Scientist: The target is a bacteriocin-protection protein of the YdeI/OmpD-associated family, from Actinomycetes.

Target sequence: MTDVSTPDVGTFAPRTTADWRDWLARNGRSEKEIWLIIHHKDSGTPSPRYHEAIEQALCFGWIDGLHRKHDADSSRLRFTPATRAARGAG

Starting nanobody, numbered sequentially along the chain: QVQLQESGGGLVQAGGSLRLSCAASGSLSGLNRMDWDRQAPGKQRELVATILSSGGTYYADSVKGRFTISRDNAKNTVYLQMNSLKPEDTAVYYCNARKYRDGEPDEDYWGQGTQVTVSS

Here is the predicted structure of the unmutated complex.
């Protein structure tokens, strides 16, 4: 088990909501998904809050779906264009 | 833990309207998102509409301009106003609530569904 490309490939850890907005502006029309790393409030690492990240994504037609633990201090949320956010394969 | 109760489904002729309600109760702090999904016979469940705690909304292309999601925070209730209904809208409609709390696992709650049948 050494597939380090999967955890790091297709992930983005913004330090601010503006960093996330910039990613969406540059990539939102061409990319099909991104796993956003959100650090917990008490982790000491700057990060958007969950609701801030969702609000920015919606401005670009993107929405979260899957939510996973990333490590002890962070979570990963899968964002996709809203037309691809249906439950299951829909 | 969150309990969701849907209501408002029924039989309606094409062109008609229905209003679905989803009342939430229990431990509601941290609810970030409420969705309406639907599942027609033989089809996969699909997202119909979303409302965020901030008030932001999303609609599937197939329902844009006909369906409106809204929320009454005093009643902890989310609504789906469905206008200009088509036979293709026939499905079981499910309410879903998503709860995200910093440092806690994501929580996902579903209602039991309400049937909407649109006759031609």
């Amino acid at each position: 088990m050494t597939d380090v490309s999967t955890p790091d490939v297709g992930t983005f850890a913004p330090r601010t909501t503006a960093d996330w907005r910039d990613w969406l502006a540059r990539n939102g029309r061409s990319e099909k998904e991104i796993w956003l790393i959100i650090h917990h409030k008490d982790s000491g690492t700057p990060s958007p809050r969950y609701h801030e990240a969702i609000e920015q994504a919606l401005c670009f037609g993107w929405i979260d779906g899957l939510h996973r633990k990333h490590d002890a201090d962070s979570s990963r949320l899968r964002f996709t264009p809203a037309t691809r956010a249906a439950r299951g394969a829909g | 833990q969150v309990q969701l109760q849907e209501s408002g489904g029924g039989l309606v002729q094409a062109g008609g309207s229905l209003r679905l309600s989803c009342a939430a109760s229990g431990s509601l702090s941290g609810l970030n998102r409420m969705d309406w999904d639907r599942q027609a016979p033989g089809k996969q469940r699909e997202l119909v509409a979303t409302i965020l705690s901030s008030g932001g909304t999303y609609y599937a292309d197939s329902v844009k301009g006909r369906f409106t999601i809204s929320r009454d925070n005093a009643k902890n209730t989310v609504y789906l106003q469905m206008n200009s209904l088509k036979p293709e809208d026939t499905a079981v409609y499910y309410c879903n609530a998503r709860k995200y709390r910093d440092g806690e696992p994501d929580e996902d709650y579903w209602g039991q569904g309400t049937q909407v049948t649109v006759s031609s």

All the structures and outcomes we discuss are computed, and none comes from an experiment.

What does D106E do in the binder's CDR3?

Colleague: Predicted binding stays about level. D106 rests against the target's H67 and hydrogen-bonds to it, while the longer glutamate finds no lasting partner. That contact seems dispensable here, and the starting design remains the running best.

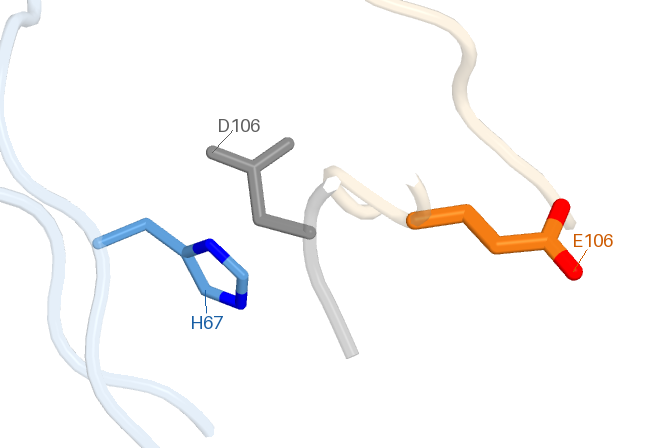
D106E beside the target's H67, with the old side chain gray, the new one orange and target residues blue. Throughout, dashed lines are the polar contacts of just the one model drawn; the text goes by what most predictions agree on, which may be fewer bonds.

Scientist: And D102T, in the same loop?

Colleague: It comes out behind in the prediction. D102 lies against the target's H40 and K41, hydrogen-bonds to the K41 backbone and forms a salt bridge with R49. Threonine is neutral and branches near the backbone, which may suit this basic patch poorly, but the variant has no reliable pose to confirm that.

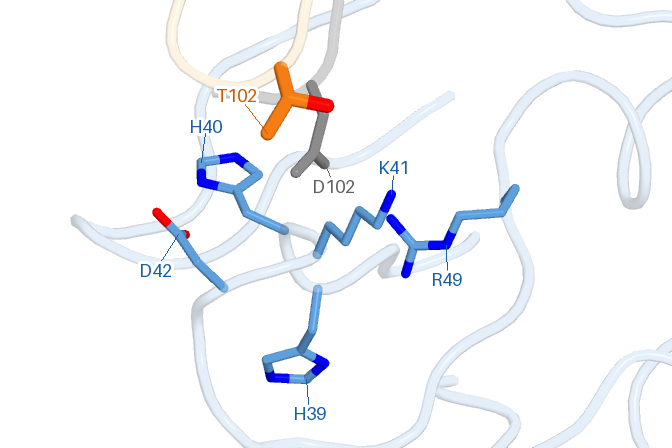
D102T overlaid on the earlier pose, with target residues H39, H40, K41, D42 and R49.

Scientist: What about G103P, next door?

Colleague: Computed binding goes down, and the binder's placement becomes uncertain. G103 only grazes the target's H40, so there is little contact to lose. Proline may forbid a backbone shape that glycine allows.

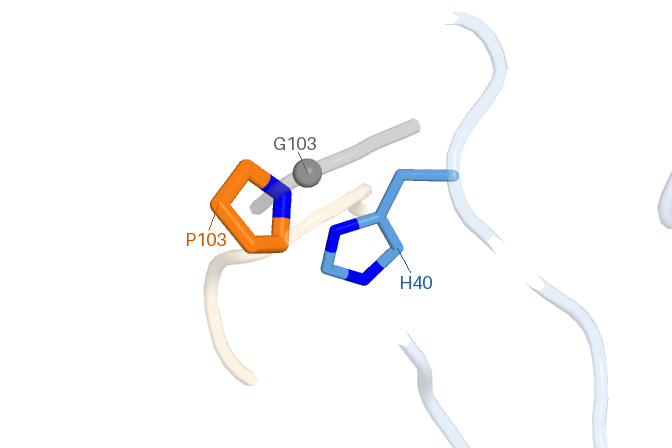
G103P near the target's H40.

Scientist: How does Y58W fare in CDR2?

Colleague: Predicted affinity rises sharply, making this the running best. The tyrosine touches the target's A82 and hydrogen-bonds to its backbone. Tryptophan gives up that bond but spreads across the target's L58, A82 and T83, and covering this largely nonpolar surface is probably worth more. In CDR3, Y100 also reaches the target's L77, and D106 gains a hydrogen bond to the H67 backbone.

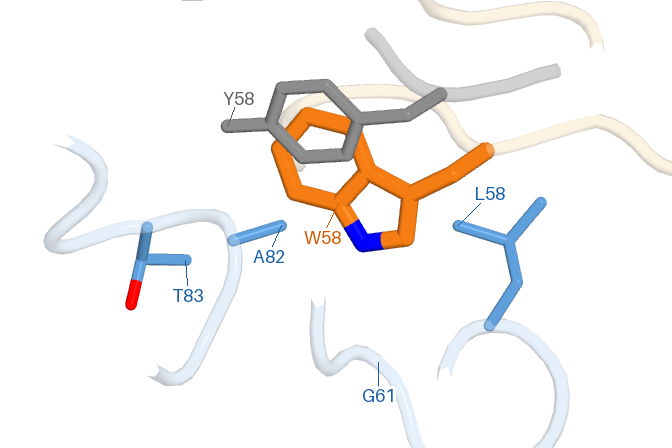
Y58W with target residues L58, G61, A82 and T83.

Scientist: With W58 in place, what happens with R33K in CDR1?

Colleague: The modelled interaction gets much weaker. R33 lies against the target's I63, forms a salt bridge with D64 and hydrogen-bonds to the D64 backbone. Lysine keeps only the salt bridge and sits near the target's positive R87, while the binder's N32 and Y100 lose Y50 and H67, respectively. Arginine's flat, branched tip apparently supplies more than charge.

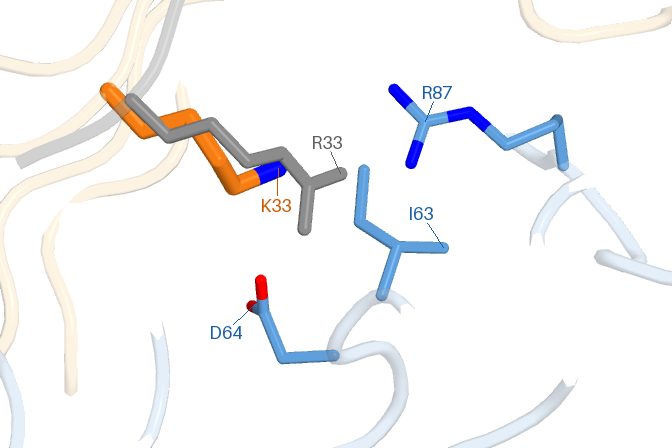
R33K with target residues I63, D64 and R87.

Scientist: What does Y100F do in CDR3?

Colleague: It is a far poorer predicted binder. Y100 nestles against the target's Y50, H67 and L77, whereas phenylalanine touches Y50 and S75. The binder's D106 also loses its bond to the H67 backbone. The missing hydroxyl may help seat the ring, though it has no evident hydrogen bond that would explain so large a drop.

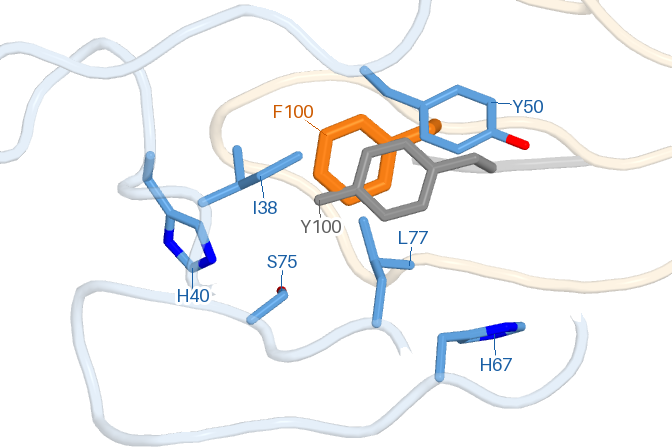
Y100F among target residues I38, H40, Y50, H67, S75 and L77.

Scientist: Suppose N32F/R33V/Y100M come together.

Colleague: Computed binding drops steeply, and the pose shifts. F32 leaves the target's Y50 for H51, I54 and E55. V33 touches I54 in place of arginine's hold on I63 and D64, and M100 keeps Y50 but exchanges H67 and L77 for H51. The new greasy contacts seem not to replace the lost polar ones, though no single edit can take the blame.

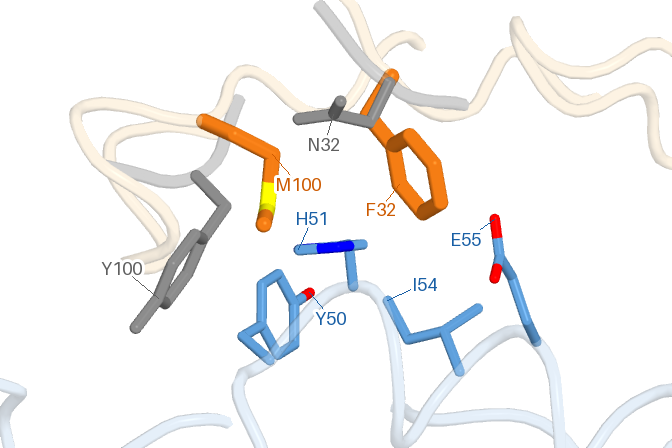
Y100M and N32F, with the old binder overlaid on the new pose, near target residues Y50, H51, I54 and E55.

Scientist: And Y100I by itself?

Colleague: Predicted affinity falls. Of the tyrosine's partners on the target, isoleucine keeps only Y50, probably because it is too short to span the site. The binder's R33 and R98 pick up hydrogen bonds to Y50, but its D102 lets go of H40 and K41.

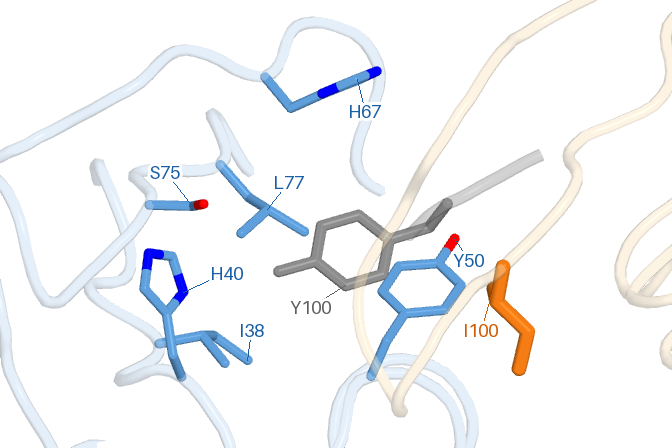
Y100I among target residues I38, H40, Y50, H67, S75 and L77.

Scientist: How about Y100R?

Colleague: This design comes out behind in the prediction. Arginine keeps the target's Y50, H67 and L77, and adds a salt bridge with D64 and a hydrogen bond to the G65 backbone. However, the binder's R98 loses its own bond to G65, N32 leaves Y50, and D106 loses the H67 backbone. The newcomer may be competing with R98, whereas tyrosine fits alongside it.

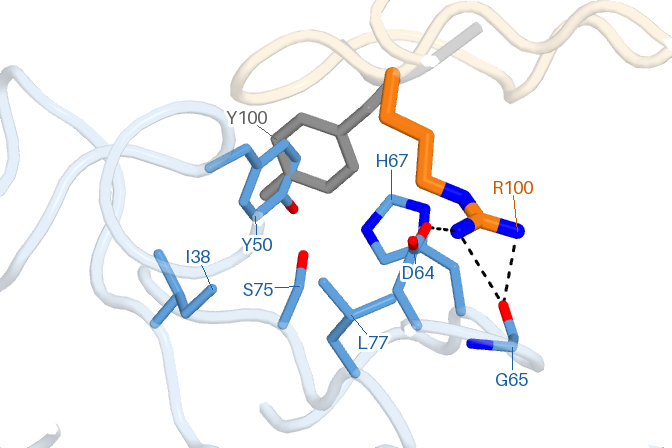
Y100R with target residues I38, Y50, D64, G65, H67, S75 and L77.

Scientist: What comes of L52R/T57V/R101P, across CDR2 and CDR3?

Colleague: The modelled interaction weakens greatly, with no dependable pose. L52 sits against the target's I54, E55 and L58, while T57 and R101 merely brush the target's L58 and H67, respectively. A charge on that mostly nonpolar patch could be costly, as could a proline in CDR3, but the effects can't be separated.

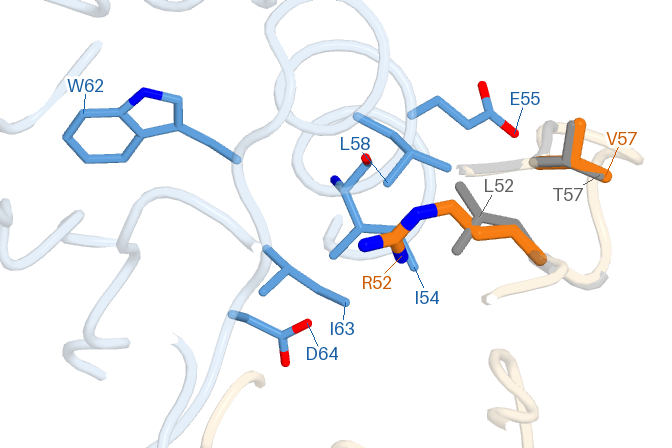
L52R and T57V overlaid on the earlier pose, with target residues I54, E55, L58, W62, I63 and D64.

Scientist: What does R98S do in CDR3?

Colleague: Predicted affinity falls a long way. R98 forms a salt bridge with the target's D64 and lies against G65, hydrogen-bonding to its backbone. Serine is short and uncharged and holds none of this. The binder's N96 and W110 gain contacts with the target's R87, which apparently can't compensate.

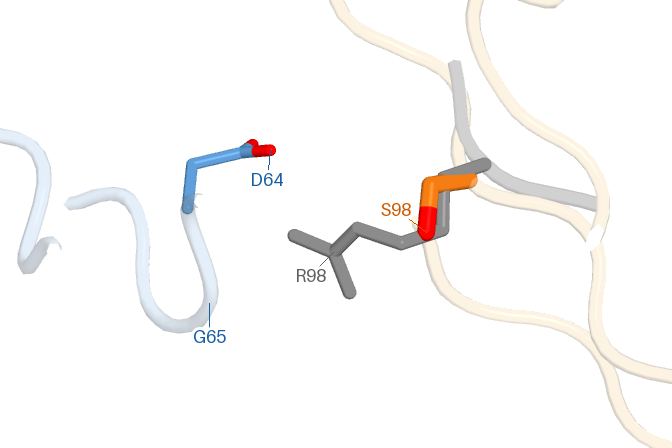
R98S with the target's D64 and G65.

Scientist: And D106S?

Colleague: It is a better predicted binder and becomes the running best. Like aspartate, serine touches the target's H67 and hydrogen-bonds to it. Aspartate's bond to the H67 backbone gives way to one made by serine's own backbone. A small neutral residue may settle here more easily than either acid, although the contacts differ too little to be sure.

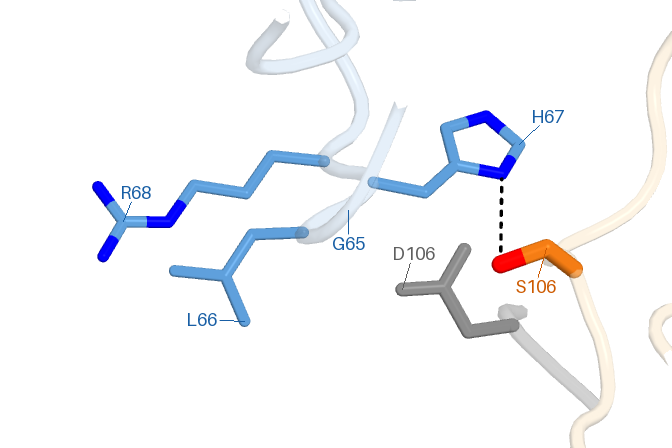
D106S beside target residues G65, L66, H67 and R68.

Scientist: Building on W58 and S106, what about W58L?

Colleague: Computed binding goes down. The new leucine still touches the target's L58 and A82 and adds G61, while the binder's L47 loses contact with the target's R87. Similar partners don't guarantee a similar fit, and leucine presumably covers less surface than tryptophan's broad ring.

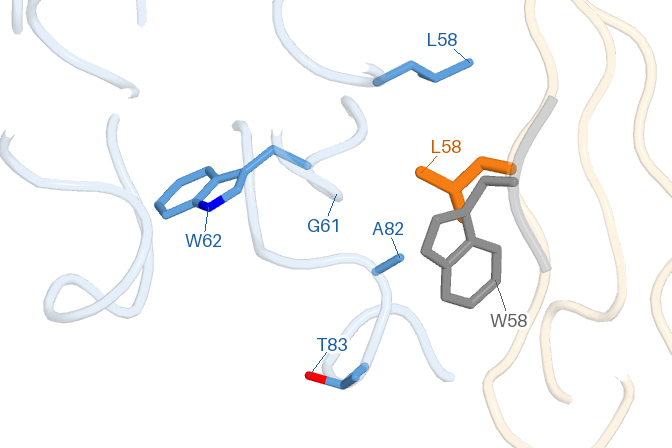
W58L with target residues L58, G61, W62, A82 and T83.

Scientist: How does L52W fare?

Colleague: It comes out far behind in the prediction, and no convincing pose emerges. Leucine fits against the target's helical residues I54, E55 and L58. Tryptophan is also hydrophobic, so the likelier trouble is too much bulk for the space.

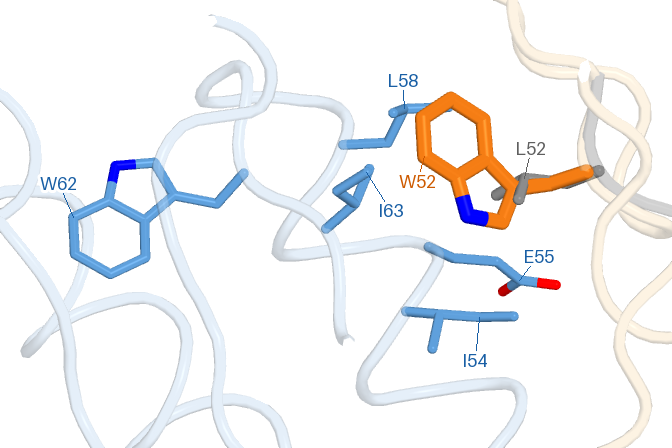
L52W overlaid on the earlier pose, with target residues I54, E55, L58, W62 and I63.

Scientist: What happens with W58I?

Colleague: The modelled interaction gets much weaker. Isoleucine meets the target's L58, G61 and A82, just as leucine does, so the contacts don't explain its larger loss. Both results suggest that this surface prefers a wide aromatic face to a smaller aliphatic group.

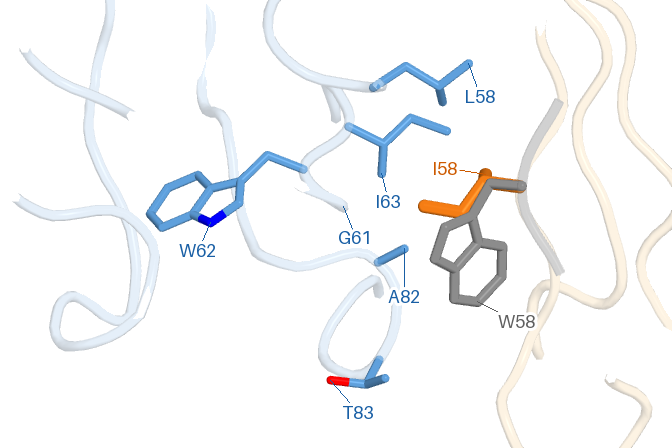
W58I with target residues L58, G61, W62, I63, A82 and T83.

Scientist: What about G56R/N96Y/E104G, in CDR2 and CDR3?

Colleague: Predicted affinity rises, and the running best takes on all three. G56 hardly reaches the target's L58, but arginine lies along E55, L58 and C59 and forms a salt bridge with E55. Positions 96 and 104 only skim the target's R87 and H67, respectively, before and after. The binder's D102 loses its salt bridge with R49. R56 offers the most visible explanation, but no design tests it alone.

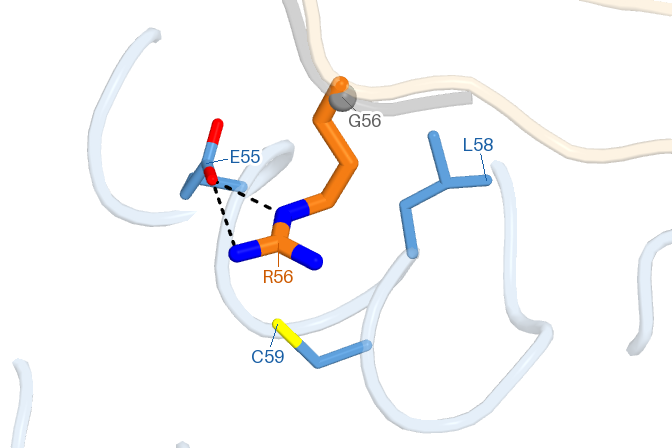
G56R with target residues E55, L58 and C59.

Scientist: From there, what does R33Q/D102T/G104Q do?

Colleague: Computed binding plunges, and the pose can't be trusted. Glutamine at 33 cannot form arginine's salt bridge with the target's D64, and threonine replaces the aspartate that holds H40 and K41. G104 has only a glancing contact with H67. Earlier single edits show that positions 33 and 102 are sensitive, but each edit's share here is unknown.

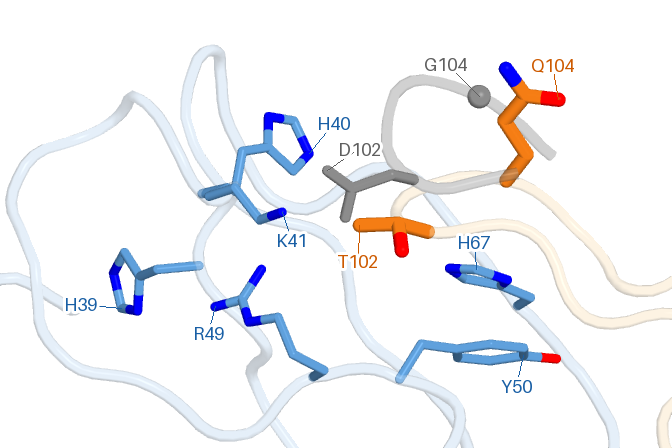
D102T and G104Q with target residues H39, H40, K41, R49, Y50 and H67.

Scientist: And D102E alone?

Colleague: Predicted affinity is essentially unchanged, so aspartate stays. Glutamate keeps the contact with the target's H40 and the bond to the K41 backbone, and restores the salt bridge with R49, while the binder's T50 loses I63. Either acid seems to suit this patch, and regaining the bridge brings no net benefit.

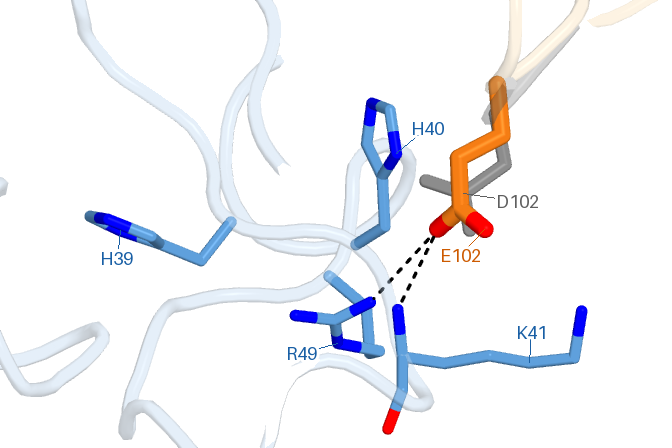
D102E with target residues H39, H40, K41 and R49.

Scientist: How does R33Q/L52F/Y100T turn out?

Colleague: It is a much poorer predicted binder, without a credible pose. The edits remove the charge facing the target's D64, enlarge the leucine against I54 and L58, and take away the ring against Y50 and H67. Any of these could contribute, since each position also suffers when changed alone to other residues.

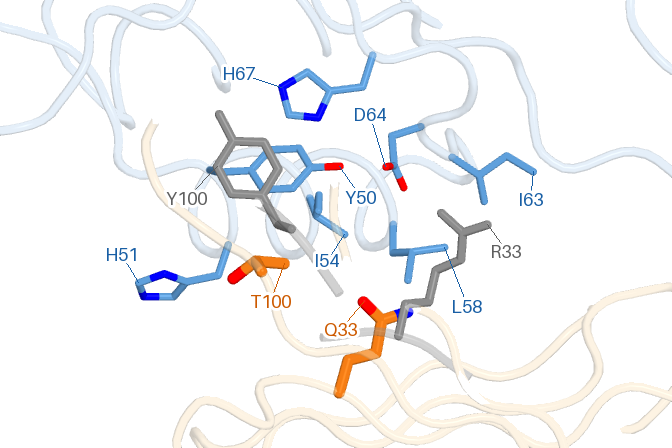
Y100T and R33Q with target residues Y50, H51, I54, L58, I63, D64 and H67.

Scientist: Which design is best overall?

Colleague: The one carrying G56R/Y58W/N96Y/E104G/D106S. Its predicted binding is far stronger than the starting design's, and its interface is modelled with confidence.

Final sequence: QVQLQESGGGLVQAGGSLRLSCAASGSLSGLNRMDWDRQAPGKQRELVATILSSGRTWYADSVKGRFTISRDNAKNTVYLQMNSLKPEDTAVYYCYARKYRDGGPSEDYWGQGTQVTVSS

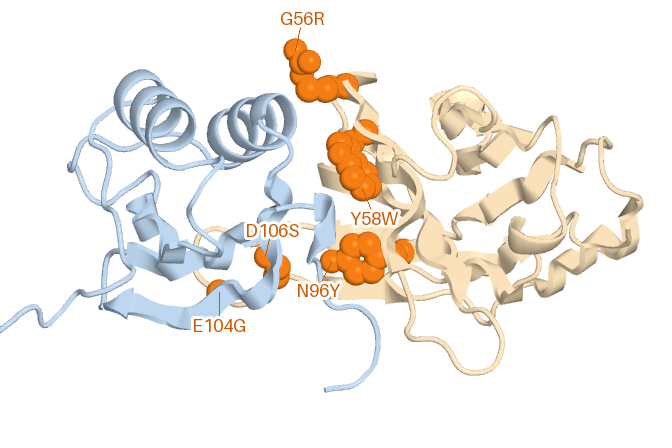
The whole final complex, with the target pale blue, the binder pale orange and side chains that differ from the start as orange spheres.

Scientist: So what does this target want from a binder?

Colleague: The predictions favor arginines at binder positions 33 and 98, both paired with the target's D64 and hydrogen-bonded to the nearby backbone. They favor tryptophan at 58 over the target's L58, A82 and T83, leucine at 52 against I54 and L58, and tyrosine at 100 against Y50 and H67.

Around that core, they favor an acid at 102 by the target's H40 and K41, and serine at 106 by H67. Arginine at 56 facing E55 looks useful, though its gain is shared with the edits at 96 and 104. The binder's D35 and D37 form salt bridges with the target's R87, but no edit tests them.

The modelled results argue against lysine at 33, serine at 98, smaller aliphatic residues at 58, tryptophan at 52, threonine at 102, proline at 103 and every replacement tried for Y100. At the core positions, keeping the charge or the hydrophobic character is often not enough, and the shape of the side chain appears to matter too.